Changing a nanobody's interface with the toxin RelE

The target, the bacterial addiction module toxin RelE: MSLKLFRTKIFLKEYQKLSMNDQHYAKYVAYVTALLTNQPLPPEALDHPLKGNFQNYKEFHISGDLLVIYTIEENYLKLIRIGTHAQLFE

The starting nanobody (VHH): QVQLVESGGGLVQAGGSLRLSCVVSGSIFNVIYTGWYRQAPGKQRELVAAIYSDGRPVYVDSVKGRFTISKDNAKKTVYLQMNSLKPEDTADYFCNLRRSGGRGSLVWGQGTQVTVSS

Here is the predicted structure of the unmutated complex.
């Protein structure tokens, strides 16, 4: 069963400020699609849970620095934040 | 605070081997993974391999069967054994470390150059 997509207002604002090259954009599309269709992320996405202020969230990496914070709940894939580690945590 | 220092890079002929080391100074509590990335001139930094805290390795397809990532927790060191090196493996190699948490939870080393001559 496919999940429904929800993007937070802050995700949308952060996404607007990004300038992904085609390689990163392809990874973003592929990984979001995999999550929506209940398929595993490829190992290089380094998908993992977060702690602290982001408890109950997970992140995957589009690149070494560029990441997406998300959660899955109530039949939704919720995209919470997107940006570099420095932008999101520092 | 955590610092990472890479070593083991150098010049090697195609078909040769190198072993990179990434030494972690500081606590390794709450580490999720340590990864090796590479950046060739004019290209973006890309994942090569990573190792989770439980020892599970991750490799990109271009290095599977040639590279092996391992760790020694007593020495706080992550290794990348690179065999059957090809000229396309030429790059700066960087390690990083991802901890759970927020501020300061992703740390990069300064890199070590690998040059593979044909």
């Amino acid at each position: 069963m496919s999940l429904k997509l929800f993007r937070t207002k802050i995700f949308l604002k952060e996404y607007q400020k990004l300038s992904m090259n085609d390689q990163h954009y392809a990874k973003y599309v592929a990984y979001v699609t995999a999550l929506l269709t209940n398929q595993p992320l490829p190992p290089e996405a380094l998908d993992h849970p977060l702690k602290g202020n982001f408890q109950n969230y997970k992140e995957f990496h589009i690149s070494g620095d560029l990441l997406v914070i998300y959660t899955i709940e109530e039949n939704y894939l919720k995209l919470i934040r997107i940006g570099t580690h420095a932008q999101l945590f520092e | 605070q955590v610092q990472l220092v890479e070593s083991g890079g150098g010049l090697v002929q195609a078909g040769g081997s190198l072993r990179l080391s990434c030494v972690v100074s500081g606590s390794i509590f709450n580490v999720i993974y340590t990864g090796w990335y590479r950046q060739a001139p004019g290209k973006q930094r890309e994942l090569v391999a990573a190792i989770y805290s439980d020892g599970r390795p991750v490799y990109v397809d271009s290095v599977k069967g040639r590279f092996t990532i391992s760790k020694d927790n007593a020495k706080k060191t992550v290794y990348l054994q690179m065999n059957s090196l090809k000229p396309e493996d030429t790059a700066d190699y960087f390690c990083n470390l991802r901890r759970s948490g927020g501020r300061g939870s992703l740390v990069w080393g300064q890199g070590t150059q690998v040059t593979v001559s044909s």

The site consisted mostly of RelE loop residues, including Leu46, His48, Gly64, Asp65 and Glu90, along with Glu59 and His61 on strands and His85 in a helix. Every structure and binding outcome here is a prediction from a modelled interface, not a measurement. Numbering is sequential along each chain. All changes were in the nanobody, and each design was built on and compared with the best design so far.

1. Tyr52→Trp changed a CDR2 residue that only grazed RelE's Leu46 and Asp47. The predicted interaction benefited greatly, and the change was kept. Trp packed against target Leu46 and His48, so its larger ring probably covered surface that Tyr could barely reach.

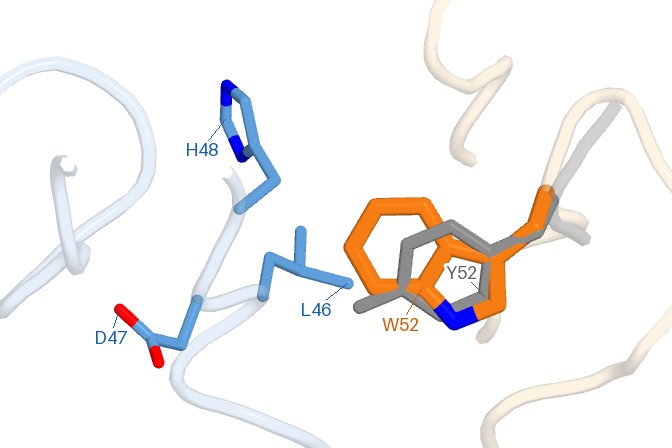
Tyr52→Trp beside target Leu46, Asp47 and His48, with the old side chain gray, the new one orange and target residues blue. Only one of the repeated predictions is pictured each time, with dashes for its possible hydrogen bonds; the text follows the consensus of the predictions, so the two can differ.

2. Tyr33→Gln replaced a CDR1 ring that lay against RelE's Leu46 and His48 and hydrogen-bonded to its His61. The complex was predicted to be much less stable. Gln held only Leu46, and the nanobody's Arg98 traded its salt bridge with target Glu59 for other contacts. A small polar side chain apparently filled this space poorly.

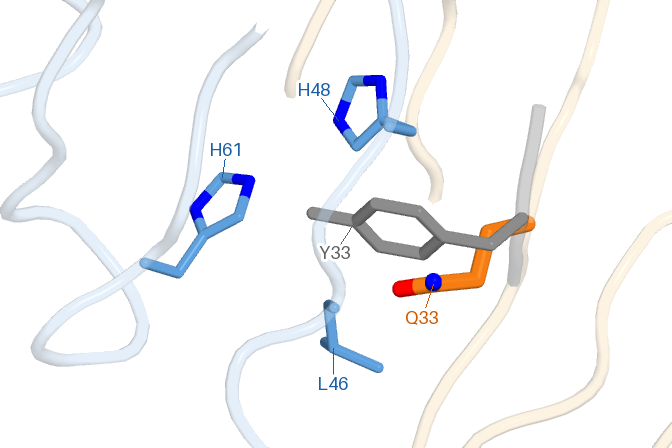
Tyr33→Gln with target Leu46, His48 and His61.

3. Tyr33→Arg swapped the same ring for a long, charged chain. The model estimated that this diminished binding. Arg kept the Leu46 contact and His61 hydrogen bond on the target but missed His48, while nanobody Ala50 lost touch with Leu46. The hydrogen bond seemed insufficient without a ring's packing.

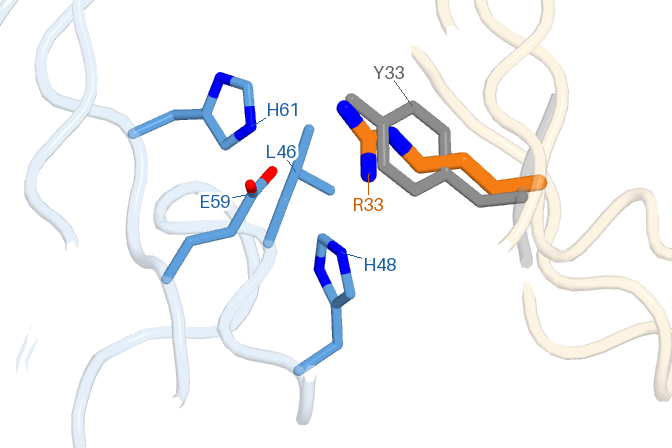
Tyr33→Arg with target Leu46, His48, Glu59 and His61.

4. Ile32→Val shortened a CDR1 side chain resting on RelE's His48. The predicted interaction was essentially unaffected, and Ile stayed. Val still reached His48, suggesting that the extra carbon mattered little.

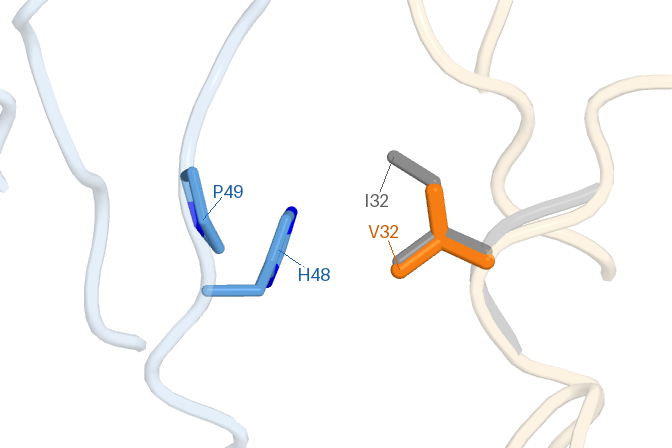
Ile32→Val with target His48 and Pro49.

5. Leu106→Gly removed a CDR3 side chain that packed against RelE's His85. The modelled complex became less stable. Gly hardly met His85, so the likely cost was the loss of nonpolar cover over that ring.

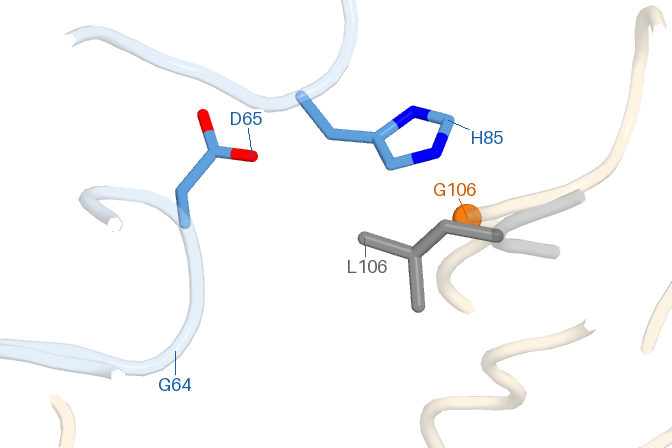
Leu106→Gly with target Gly64, Asp65 and His85.

6. Tyr33→Trp enlarged the ring contacting RelE's Leu46, His48 and His61. The model estimated about the same binding, and Tyr stayed. Trp packed on Leu46 and His61 without the hydrogen bond, which suggested that aromatic packing could stand in for it.

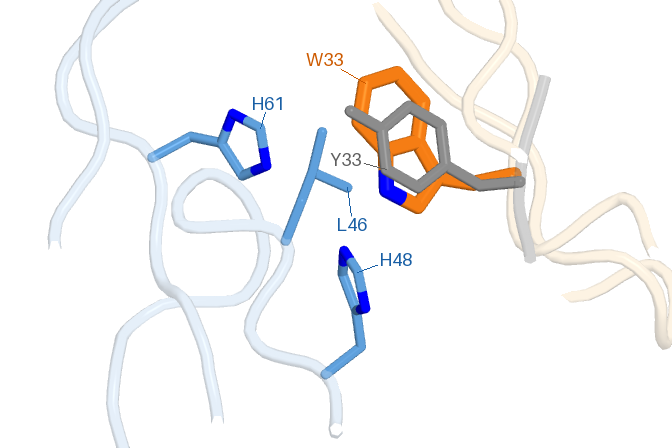
Tyr33→Trp with target Leu46, His48 and His61.

7. Arg98→Gln neutralized a CDR3 residue that formed a salt bridge with RelE's Glu59 and leaned on its His85. The predicted interaction suffered. Gln only brushed these residues and the nearby His48 and His61, probably lacking both the charge and the reach to engage them.

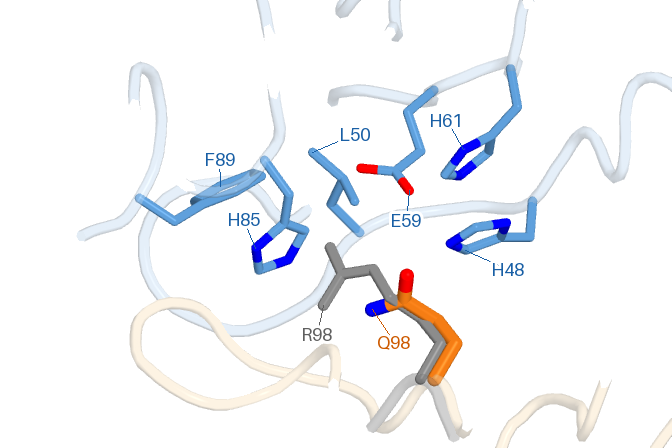
Arg98→Gln with target His48, Glu59, His61 and His85.

8. Ser105→Gly removed a CDR3 hydroxyl at a position hydrogen-bonded to RelE's His85. The complex was predicted to be more stable, and the change was kept. Gly barely contacted His85, but the nanobody's framework Trp108 gained packing against target Asp65. Glycine may have let the loop settle more comfortably, outweighing the lost bond.

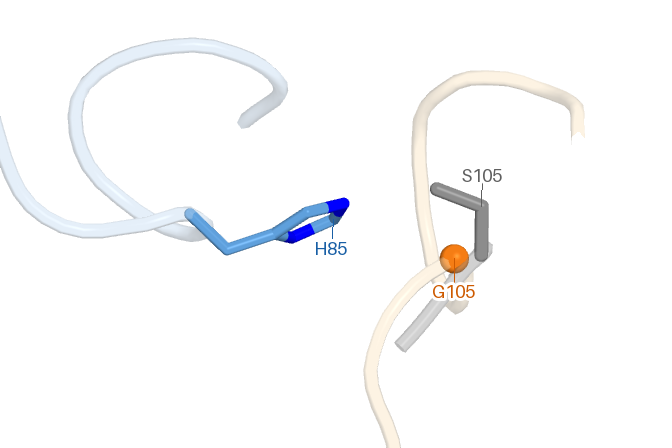
Ser105→Gly with target His85.

9. Arg98→Pro replaced the residue that paired with RelE's Glu59 and now both packed against and hydrogen-bonded to its His85. The model estimated sharply diminished binding. Pro made no lasting target contact, the nanobody shifted, and its Trp108 lost the packing on target Asp65. Besides removing the charge, proline may have distorted the base of CDR3.

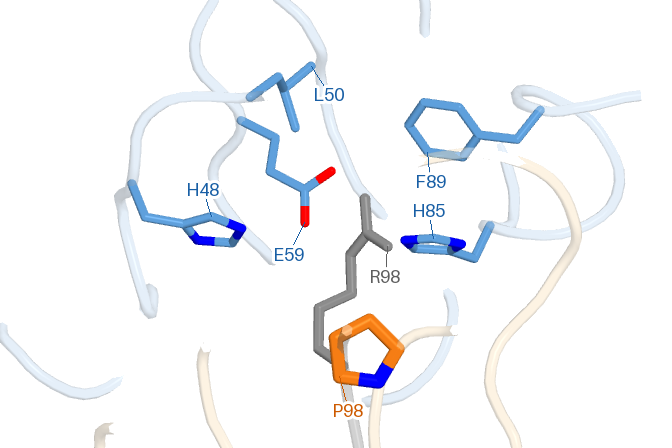
Arg98→Pro with target His48, Glu59 and His85.

10. Gly102→Pro and Leu106→Glu came together in CDR3, where Gly had skimmed RelE's His85 and Phe89 and Leu had packed on His85. The predicted interaction suffered badly. Pro met target Asn53 and Phe54 and Glu still lay against His85, but nanobody Trp108 lost its hold on target Asp65. A stiffened loop or an acid near Asp65 could each have been responsible.

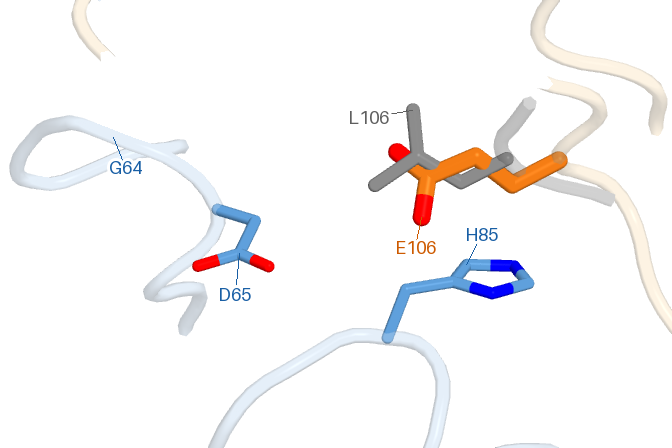
Leu106→Glu with target Gly64, Asp65 and His85.

11. Tyr33→Phe and Gly101→Ala were paired. Tyr had packed on RelE's Leu46 and His48 and bonded to its His61, while Gly, in CDR3, had grazed its Phe89. The modelled complex became more stable, and both changes were kept. Phe packed against all three of Tyr's partners, whereas Ala only brushed target His85. His61 may have suited a plain ring better than a hydroxyl, though neither change was tested alone.

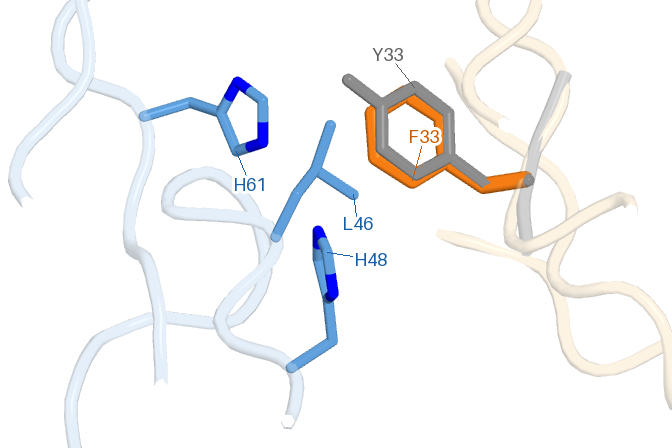
Tyr33→Phe with target Leu46, His48 and His61.

12. Gly105→Ser restored the original residue where Gly lightly touched RelE's His85 and Glu90. The model estimated that binding fell steeply. The hydrogen bond to His85 returned, but nanobody Gly104 lost its backbone bond to Glu90. As in design 8, the loop's fit seemed to matter more than the serine's bond.

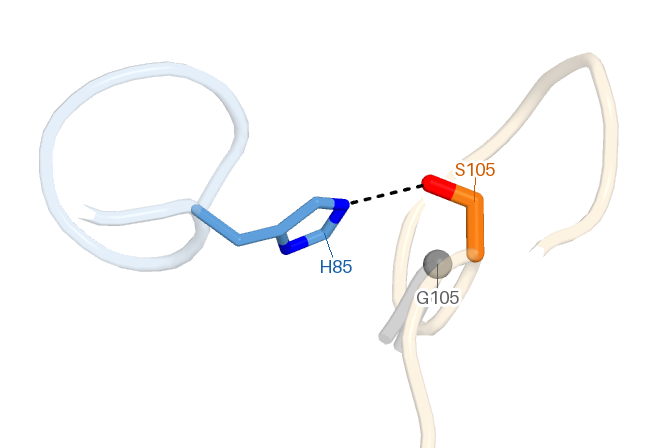
Gly105→Ser with target His85.

13. Arg98→Ile and Gly102→Ser replaced the partner of RelE's Glu59 and His85 and a glycine lightly touching its His85, Phe89 and Glu90. The predicted interaction suffered severely. The model could not place this nanobody reliably, so there were no new contacts to interpret. Losing Arg was a plausible cause, but Ser may have contributed.

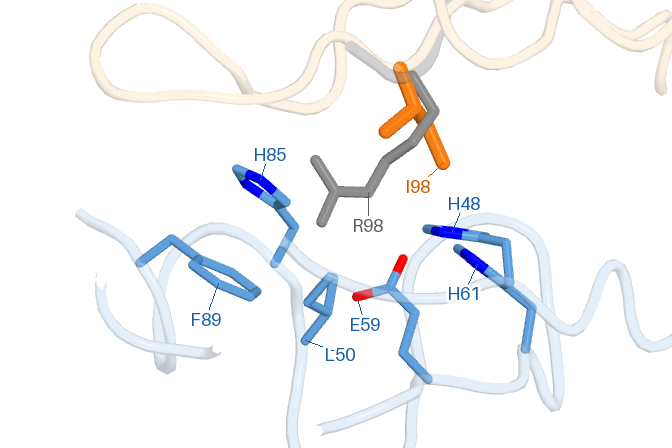
Arg98→Ile, laid onto the earlier design's pose, with target His48, Glu59 and His85.

14. Ile32→Leu and Phe33→Tyr altered neighbours in CDR1, both resting on RelE's His48, with Phe also covering its Leu46 and His61. The complex was predicted to be far less stable. Leu kept His48, while Tyr regained the His61 hydrogen bond but packed only on Leu46. Nanobody Arg98 also stopped packing on target His85. Poorer packing was a likely cause, though it could not be assigned to either change.

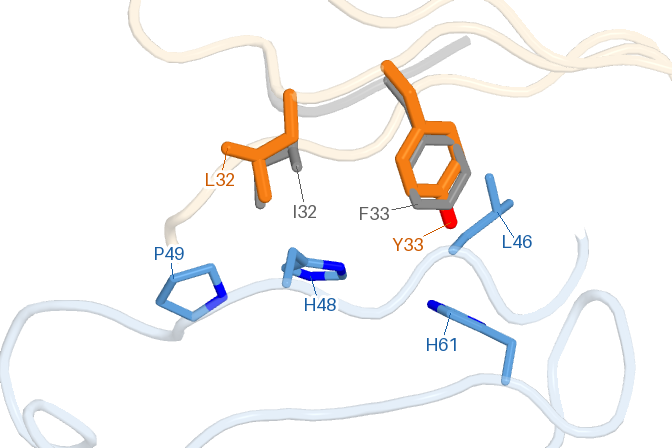
Ile32→Leu and Phe33→Tyr with target Leu46, His48, Pro49 and His61.

15. Arg103→Lys exchanged positive residues at a CDR3 position that just reached RelE's Phe89 and Glu90. The model estimated no real change in binding, and Arg stayed. Lys packed against Glu90, but this peripheral position seemed content with either side chain.

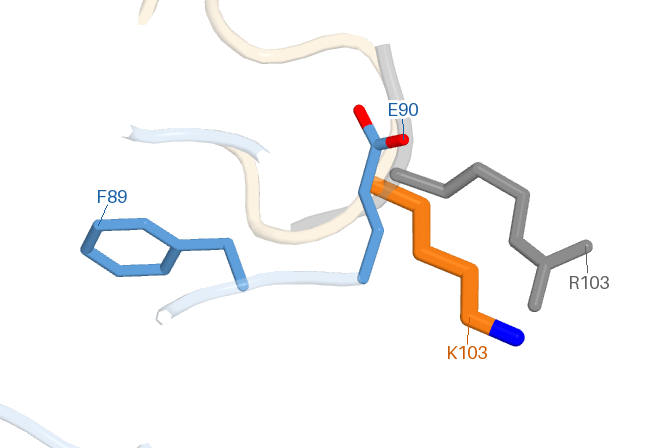
Arg103→Lys with target Phe89 and Glu90.

16. Asn96→Tyr and Leu106→Gly were combined in CDR3, where Asn had grazed RelE's Gly64 and Leu had covered its His85. The predicted interaction suffered greatly. Tyr barely reached target His61 and His85, and Gly made a backbone hydrogen bond to His85. Removing Leu had already hurt in design 5, and Tyr apparently offered no compensation.

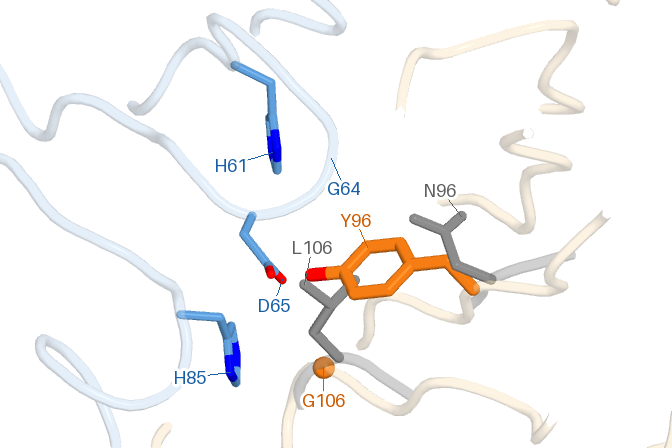
Asn96→Tyr and Leu106→Gly with target His61, Gly64, Asp65 and His85.

17. Arg98→Tyr put a ring in place of the side chain holding RelE's Glu59 and His85. The modelled complex became less stable. Tyr packed against target His48, Glu59, His61 and His85 and hydrogen-bonded to Glu59, and nearby CDR3 residues gained contacts. However, nanobody Phe33 lost target His48, and nanobody Gly104 lost its bond to target Glu90. The added contacts seemingly could not repay these losses and the missing salt bridge.

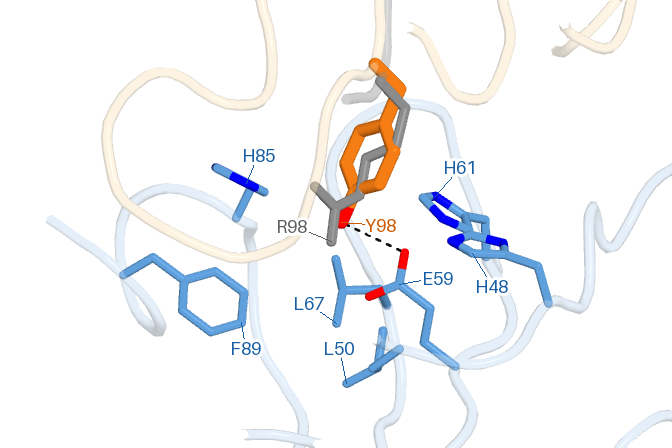
Arg98→Tyr with target His48, Glu59, His61 and His85.

The best overall was design 11, carrying Tyr33→Phe, Tyr52→Trp, Gly101→Ala and Ser105→Gly. It had a confidently modelled interface and was predicted to bind far better than the starting nanobody.

Its sequence: QVQLVESGGGLVQAGGSLRLSCVVSGSIFNVIFTGWYRQAPGKQRELVAAIWSDGRPVYVDSVKGRFTISKDNAKKTVYLQMNSLKPEDTADYFCNLRRSAGRGGLVWGQGTQVTVSS

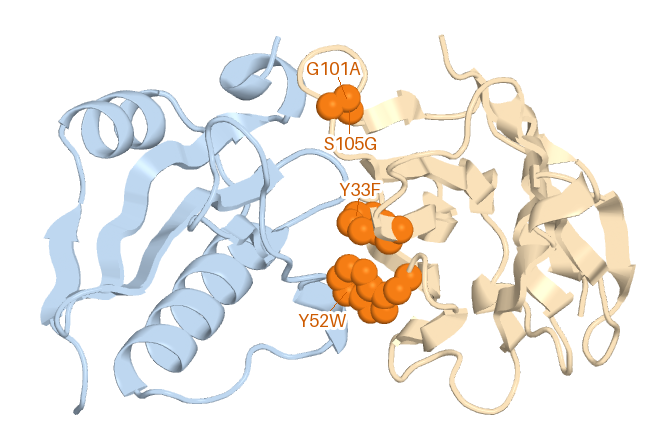
The final complex, with RelE pale blue, the nanobody pale orange and side chains differing from the start shown as orange spheres.

For this target, the predictions favored aromatic cover over RelE's Leu46, His48 and His61, supplied by nanobody Trp52 and a ring at position 33, with Phe in the best design. They favored Arg98 to pair with target Glu59, Leu106 against target His85, and Gly105 in a loop that let Gly104 bond to target Glu90. Nanobody Tyr37, Leu47, Ala50, Val58 and Trp108 supported the interface but were never varied. Position 32 tolerated Ile or Val, and position 103 Arg or Lys.

The predictions argued against Gln or Arg at nanobody position 33, every tested replacement of Arg98, and stripping the side chain from 106. They also disfavored Ser at 105, despite its extra hydrogen bond to the target.